# Designing a minibinder against a Bradyrhizobium MltR-family regulator

The binder covers a mostly helical surface of an MltR-family DNA-binding transcriptional regulator from Bradyrhizobium, where aromatic and methionine side chains lie among charged ones. The target chain may be just one domain of the protein.

Target sequence: MSKKSFLERWAKFRDEIWETDPHYRGFMATLTELNETDRGVALVATSFLDTLMGDTIAAFLVENSSAEKLLAGFNAPLGSLSTRIAACRALGLITDEEAKQSESFRKVRNEFAHRIEVTFENGKVKDLCNNLSVPESVKDANARAKFAKASMLLLSAC

Starting binder, 76 residues in three helices: PDVEFAEALRDKLEDLVEEGKDGMPEDIKEKLEEARDALEFAKSVDDELHEEIVIDVTAILINLRRRFREWRRKNR

Predicted structure:
Amino acid sequence: MSKKSFLERWAKFRDEIWETDPHYRGFMATLTELNETDRGVALVATSFLDTLMGDTIAAFLVENSSAEKLLAGFNAPLGSLSTRIAACRALGLITDEEAKQSESFRKVRNEFAHRIEVTFENGKVKDLCNNLSVPESVKDANARAKFAKASMLLLSAC
Amino acid sequence: PDVEFAEALRDKLEDLVEEGKDGMPEDIKEKLEEARDALEFAKSVDDELHEEIVIDVTAILINLRRRFREWRRKNR
Repeated sequence: MSKKSFLERWAKFRDEIWETDPHYRGFMATLTELNETDRGVALVATSFLDTLMGDTIAAFLVENSSAEKLLAGFNAPLGSLSTRIAACRALGLITDEEAKQSESFRKVRNEFAHRIEVTFENGKVKDLCNNLSVPESVKDANARAKFAKASMLLLSAC
Repeated sequence: PDVEFAEALRDKLEDLVEEGKDGMPEDIKEKLEEARDALEFAKSVDDELHEEIVIDVTAILINLRRRFREWRRKNR
């Protein structure tokens, strides 16, 4: 198959899938976009992690209104990232290391959510990112790159 | 994301699909084959096109995993 012919087939297939769930493409593009702000990366990655952890718990639960009420709505017991991390770990859906990584992500998000002038190079955020468990290939990368790689590893766990 | 990450995700999902073969929506298998073809093609191209395909395939694989999990939950 020619390079051009494959690309045309691929584009049609991709567009068909994106019509049903465009958030995943947008999230992935944001994580890899060099021009995206540090705050944008931190908030979008954490929001996607929250969503995927909720989906992971939902897949574990039976499908009924009681399960839905645990995950969504006012004061839902498993409606926040912190409670979802705890539930995923308690149910054995993620490892201790993945739970620790997810908590670091939550802390990074909190810094960006509560402070006006924050980047991945600022004190606490930089320390959190430098302590993330990342592959050897990015061990010497900057804090933003470590955060982005660690988020992809967590997405694969959920 | 890189090709190795996307291939690991694809392999894990393919294993899950083989376990749940009976009654599974056949289009998930077809979409996994398209993702496989795209990753092989990405290995033959460079630069921005390589990165674009890998990003798109990774997102598609995460979406397919969610659809598979929803199907499995409904068929308990």

All structures and outcomes here are model predictions, plausible but untested by experiment. Each round mutates the template, the best design up to that point, and is compared with it.

## Round 1: D56Q

Binder D56, in helix 3, lies against target R14 and W18 and forms salt bridges with R14 and R25. What does glutamine do here?

Predicted binding is much stronger, and D56Q enters the template. Q56 gives up the salt bridges but hydrogen-bonds to target W10 and rests against R14 and M28. A longer, neutral side chain probably suits this partly nonpolar site.

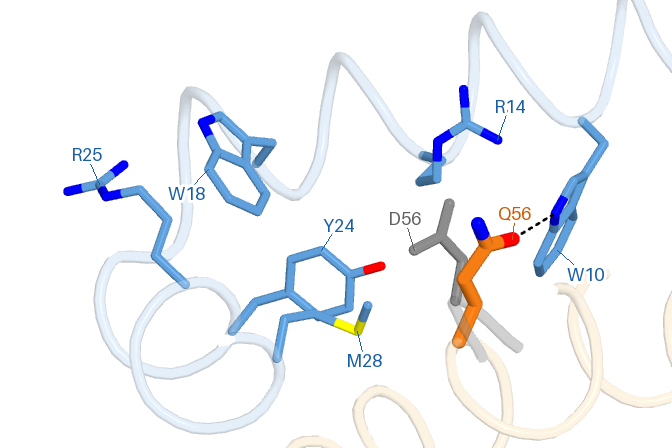
D56Q near target W10, R14, R25 and M28, with the old side chain gray, the new one orange and target residues blue. These views use one predicted model apiece and draw its polar contacts as dashes; the text counts only contacts that most of the models share.

## Round 2: R67E

Binder R67, in helix 3, only grazes target D21. Does reversing its charge matter?

Predicted binding is about the same, so the template stands. E67 sits near the like-charged D21, apparently at little net cost.

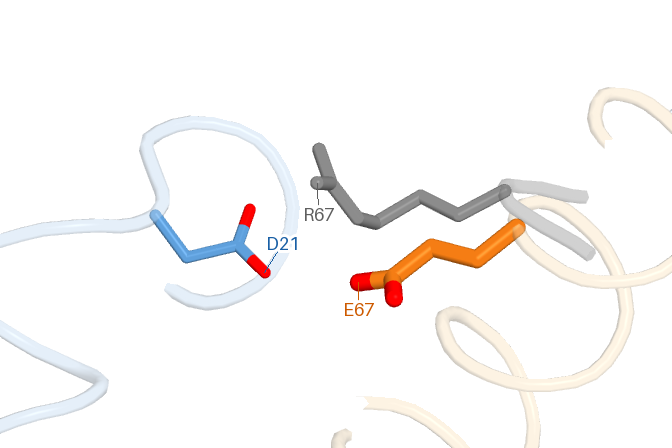
R67E beside target D21, with the old binder overlaid on the new pose.

## Round 3: Q56S

Binder Q56 hydrogen-bonds to target W10 and touches R14 and M28. How does serine compare?

The variant is expected to be a much weaker binder and is dropped. The model cannot place it reliably; serine is presumably too short to bridge these residues.

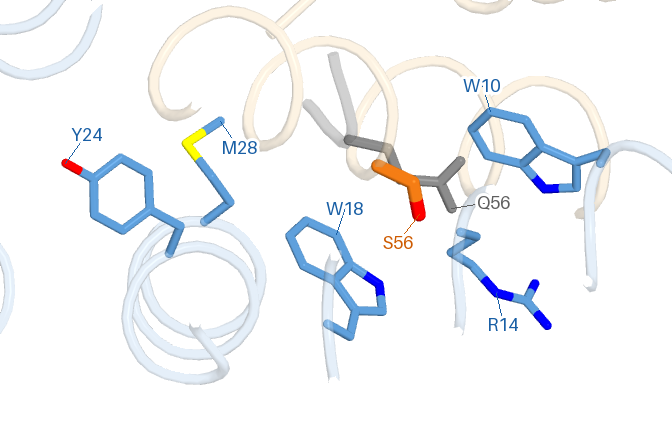
Q56S near target W10, R14 and M28.

## Round 4: F5A+K31L+R67Q

Binder F5 (helix 1) rests on target M152 and L153, binder K31 (helix 2) meets target F13, and binder R67 brushes target D21. What follows from changing all three?

The combination is computed to be unfavorable and is not kept. L31 touches target F13 and I17, but A5 only skims target S156 and Q67 has no lasting partner. Losing the phenyl ring may hurt, though its effect is not isolated.

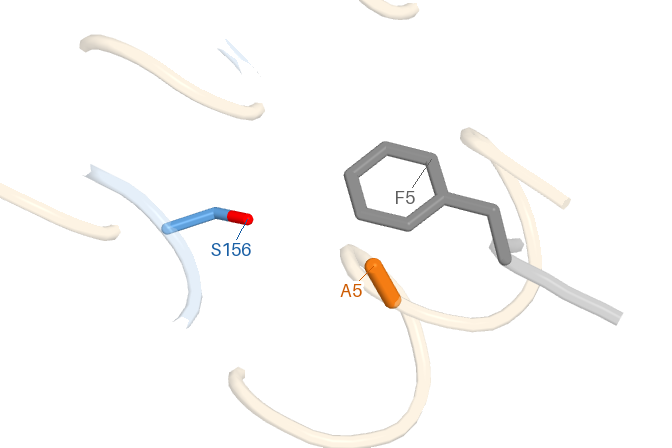
F5A beside target S156, with the old binder overlaid on the new pose.

## Round 5: L9F+L61H+R65M

Binder L9 (helix 1) and L61 (helix 3) hardly reach target S156, while binder R65 hydrogen-bonds to the backbone of target S156 and C158. How do two rings and a methionine fare?

Predicted binding is far weaker, and the template is unchanged. No dependable pose emerges. Crowding or lost hydrogen bonds could be responsible.

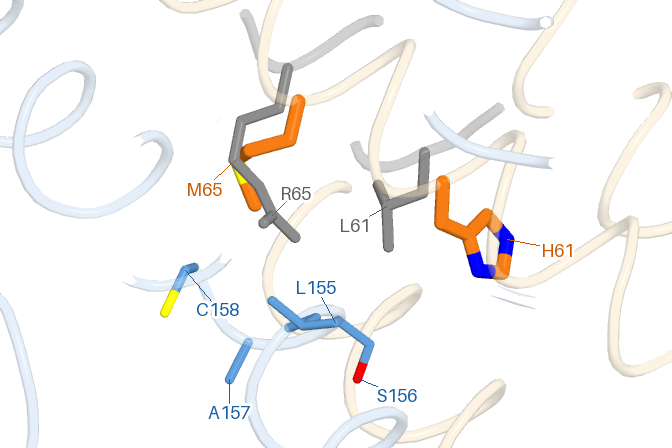
R65M and L61H near target L155 to C158, with the variant overlaid on the earlier pose.

## Round 6: F41Y+T58F+R73K

Binder F41 (helix 2) covers target K3, F6 and L7. In helix 3, T58 touches target L31, M152 and S156, and R73 hydrogen-bonds to the backbone of target A58, L61 and V62. What is the joint effect?

The set is computed to be neutral and is left behind. F58 spreads across target F27, M28, M152, L155 and S156, while Y41 retains only target F6, and K73 keeps the backbone bond to target A58. Gains and losses may cancel.

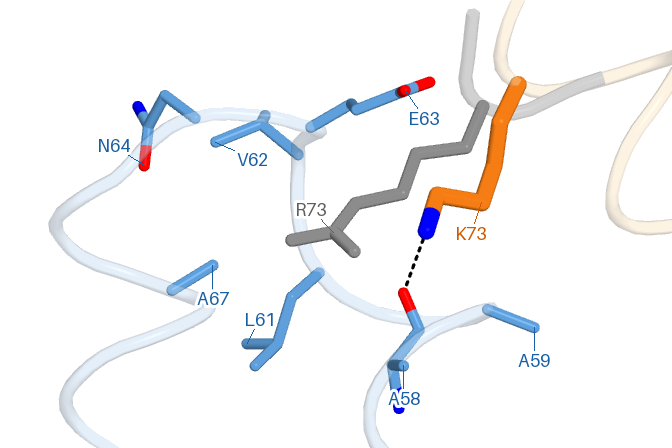
R73K near target A58 and L61 to E63.

## Round 7: A38W

Binder A38, in helix 2, sits against target F6 and W10. What happens with tryptophan?

The mutation is computed to be strongly unfavorable and is discarded. W38 adds contact with target R9 and F13, but binder E34 and D37 lose their salt bridges to R9. The bulky ring probably disturbs a snug fit.

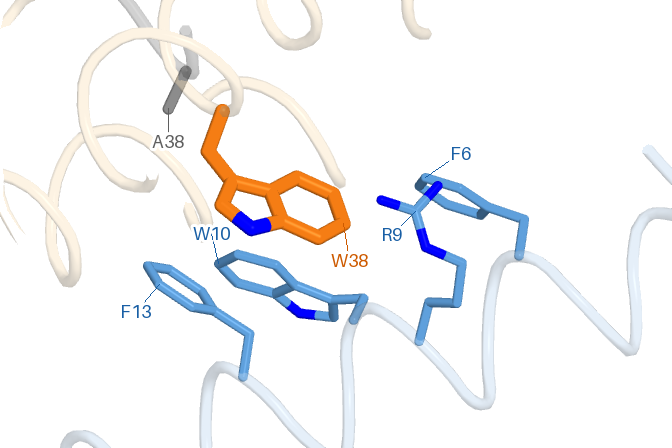
A38W among target F6, R9, W10 and F13.

## Round 8: Q56E

Binder Q56 bonds to target W10 beside R14 and M28. How does its charged counterpart perform?

This design is expected to be a weaker binder, so glutamine stays. E56 keeps the W10 hydrogen bond and forms a salt bridge with target R14, but leaves M28. As with aspartate, pairing may not repay the cost of stripping water from a charge.

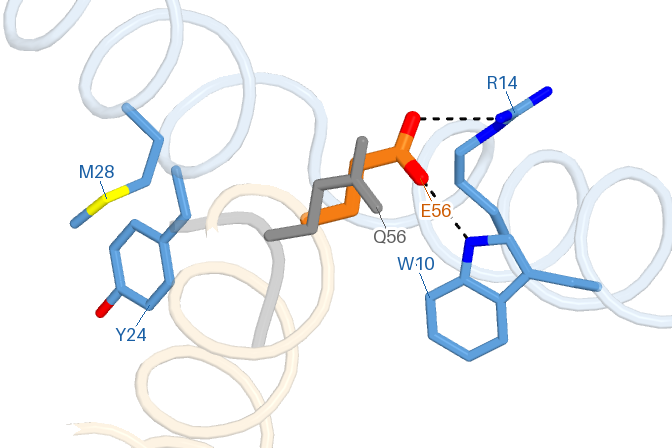
Q56E near target W10, R14 and M28.

## Round 9: R73N

Binder R73 bonds to the backbone of target A58, L61 and V62 and lies along E63. What does asparagine change?

Predicted binding is much weaker, and the mutation is set aside. The pose becomes uncertain, perhaps because asparagine lacks the necessary reach.

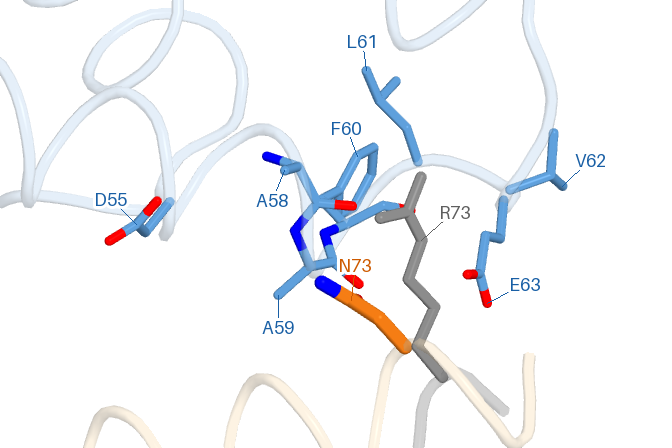
R73N near target A58 to E63, with the variant overlaid on the earlier pose.

## Round 10: I53M

Binder I53, in helix 3, makes only glancing contact with target W10. How does methionine fare?

It is computed to be unfavorable and is not adopted. M53 does settle against W10, while binder D2 and E4 lose touch with target S137 and P135. The local contacts do not explain the result.

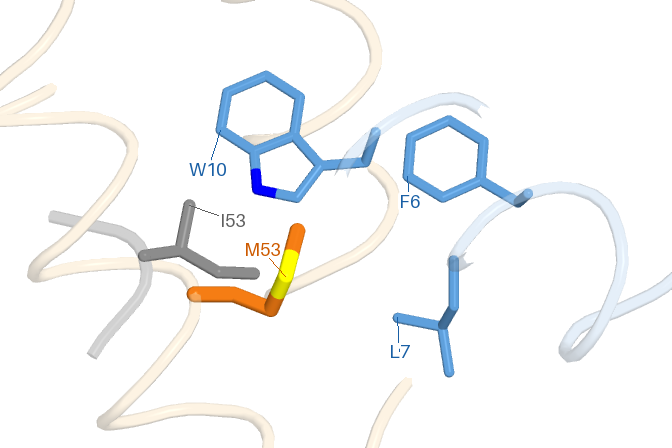
I53M near target F6, L7 and W10.

## Round 11: R73M

Binder R73 hydrogen-bonds to the target backbone around A58 to V62. What if it becomes methionine?

The variant is expected to be a stronger binder and becomes the template. M73 lies on target T56, A59 and F60, suggesting that a long, flexible side chain can trade those bonds for nonpolar contact.

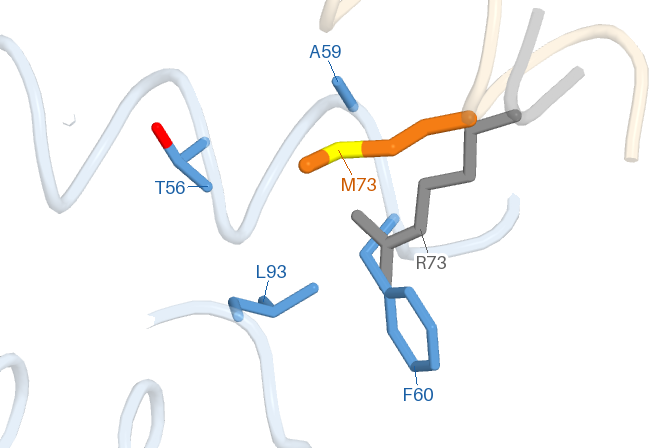
R73M near target T56, A59 and F60, with the old binder overlaid on the new pose.

## Round 12: R67S

Binder R67 still only grazes target D21. What does serine do?

Predicted binding is far weaker, so arginine remains. S67 finds no steady partner, and binder R66 loses its hydrogen bond to target Y24. Since glutamate was tolerated, the contacts hardly account for so large a drop.

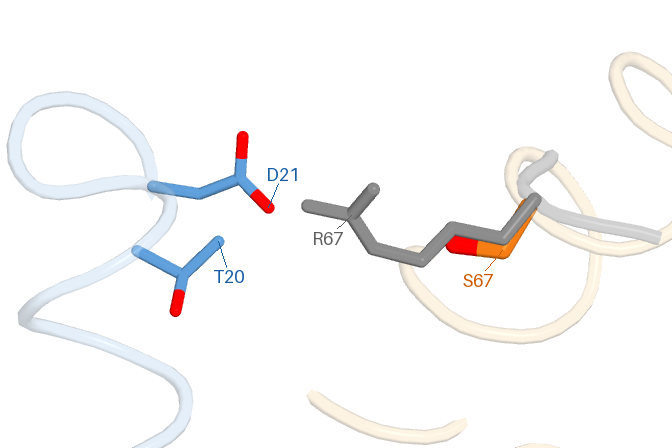
R67S near target T20 and D21.

## Round 13: A35L

Binder A35, in helix 2, scarcely reaches target W10. What does leucine bring?

The mutation is computed to be favorable and joins the template. L35 nestles against target W10 and F13, probably filling space that alanine leaves open.

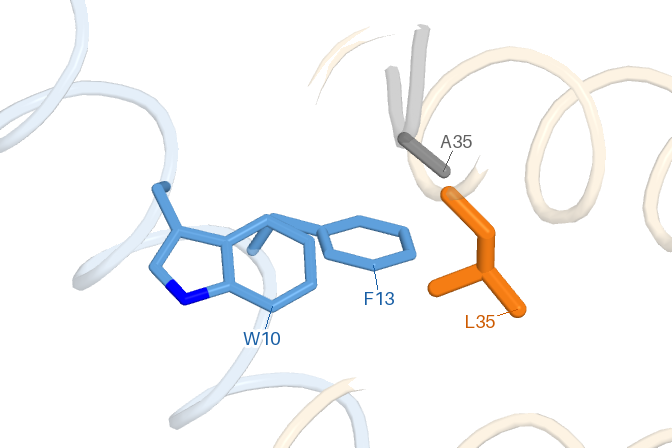
A35L beside target W10 and F13.

## Round 14: E4R+D37E+M73R

Binder E4 (helix 1) touches target P135 to S137, binder D37 (helix 2) pairs with target R9, and binder M73 rests on target A59 and F60. How do these mutations fare together?

Predicted binding is stronger, and all three are carried forward. R4 touches target S137, E37 keeps the R9 salt bridge, and R73 bonds to the backbone of target A58 and pairs with E63. No single mutation can be credited, particularly as methionine came out ahead at 73 earlier.

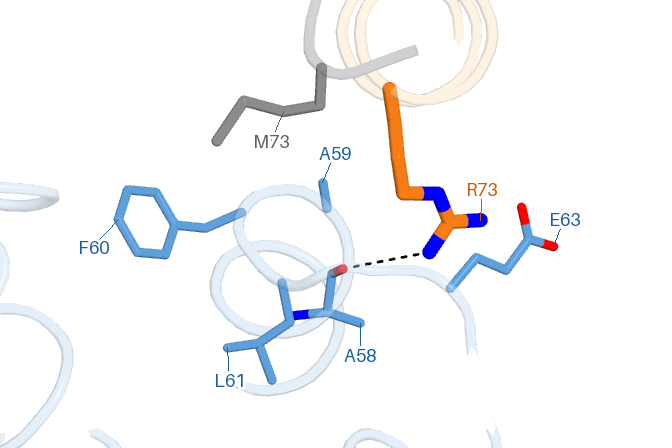
M73R near target A58 to L61 and E63.

## Round 15: R73Y

Binder R73 now engages target A58, A59 and E63. How does tyrosine compare?

The design is expected to be a weaker binder, and the template holds. Y73 lies on target A59, F60 and L93 without arginine's polar bonds. A rigid ring may adapt less well than methionine or arginine.

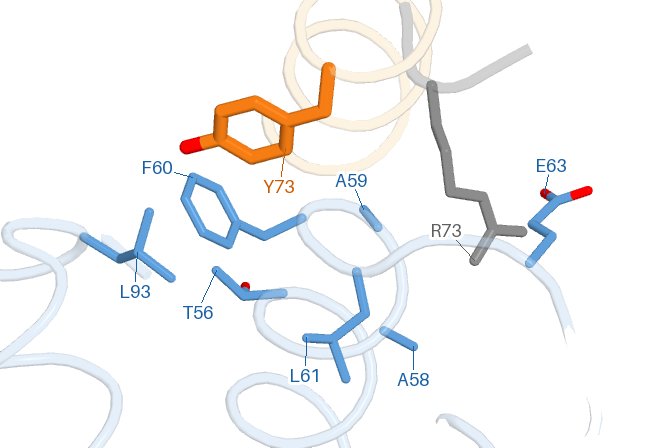
R73Y near target A59, F60, E63 and L93.

## Round 16: R65N

Binder R65 bonds to the backbone of target S156 and lies along A157 and C158. What happens with asparagine?

Predicted binding is weaker, so R65 stays. N65 preserves the hydrogen bond but loses the other contacts, suggesting that arginine's long stem contributes too.

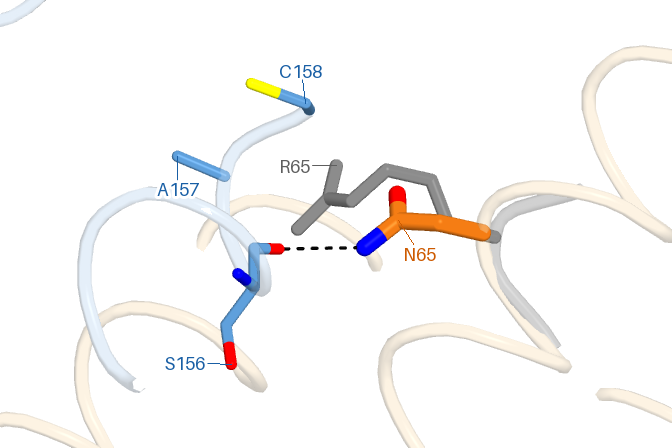
R65N beside target S156, A157 and C158.

## Round 17: E51D+L61Y+R73E

In helix 3, binder E51 pairs with target K149, binder L61 skims target S156, and binder R73 pairs with target E63. What do these replacements do?

Together they are computed to be highly unfavorable, and none is kept. Y61 reaches target S156, but D51 and E73 have no stable partners. The lost salt bridges are plausible causes, though the mutations cannot be separated.

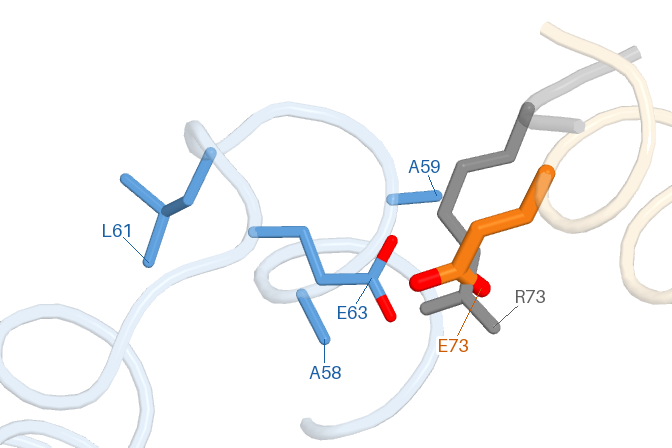
R73E near target A58, A59, L61 and E63.

## Round 18: K12W

Binder K12, in helix 1, forms a salt bridge with target E98 and lies across L153 and A157. How does tryptophan do?

The variant is expected to be a far weaker binder and is dropped. W12 touches only target S156, and binder A8 and L9 lose target L153. The ring probably unseats helix 1 as well as removing the charge pair.

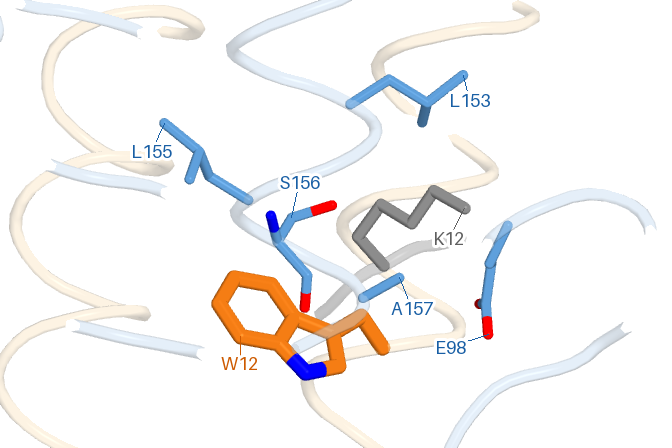
K12W near target E98, L153, S156 and A157.

## Round 19: R66A

Binder R66, in helix 3, touches target Y24 and hydrogen-bonds to target T56 and the backbone of D55 and C158. What does alanine change?

Predicted binding is essentially unchanged, and the template stays. A66 merely brushes target Y24, so arginine's bonds here seem to offer little net benefit.

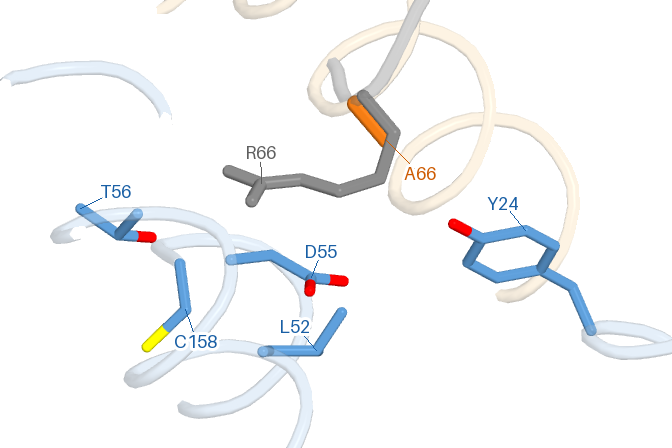
R66A near target Y24, D55, T56 and C158.

## The best design

The best design, from round 14, carries E4R+A35L+D37E+D56Q. Its interface is modelled with confidence, and its predicted binding is much stronger than that of the starting binder.

Final sequence: PDVRFAEALRDKLEDLVEEGKDGMPEDIKEKLEELREALEFAKSVDDELHEEIVIQVTAILINLRRRFREWRRKNR

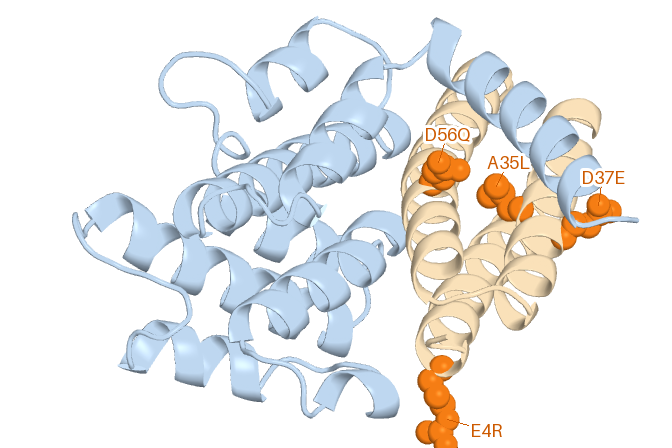
The final complex, with the target pale blue, the binder pale orange and side chains that differ from the start as orange spheres.

## What this target wants

The predictions favor close nonpolar contact with target F6, W10 and F13, supplied by binder L35, a small A38, F41 and I60. At binder position 56 they favor neutral glutamine, which reaches target W10, over an acid or serine. Binder F5 and I62 cover further nonpolar surface around target M152 and L155, though neither was tested alone.

Around this core, the predictions favor long side chains: binder K12 paired with target E98, binder R65 along the target's C-terminus, and arginine or methionine at binder position 73. Binder R66 appears dispensable. They disfavor tryptophan at binder positions 12 and 38, methionine at 53, asparagine at 65 or 73, tyrosine at 73 and serine at 67.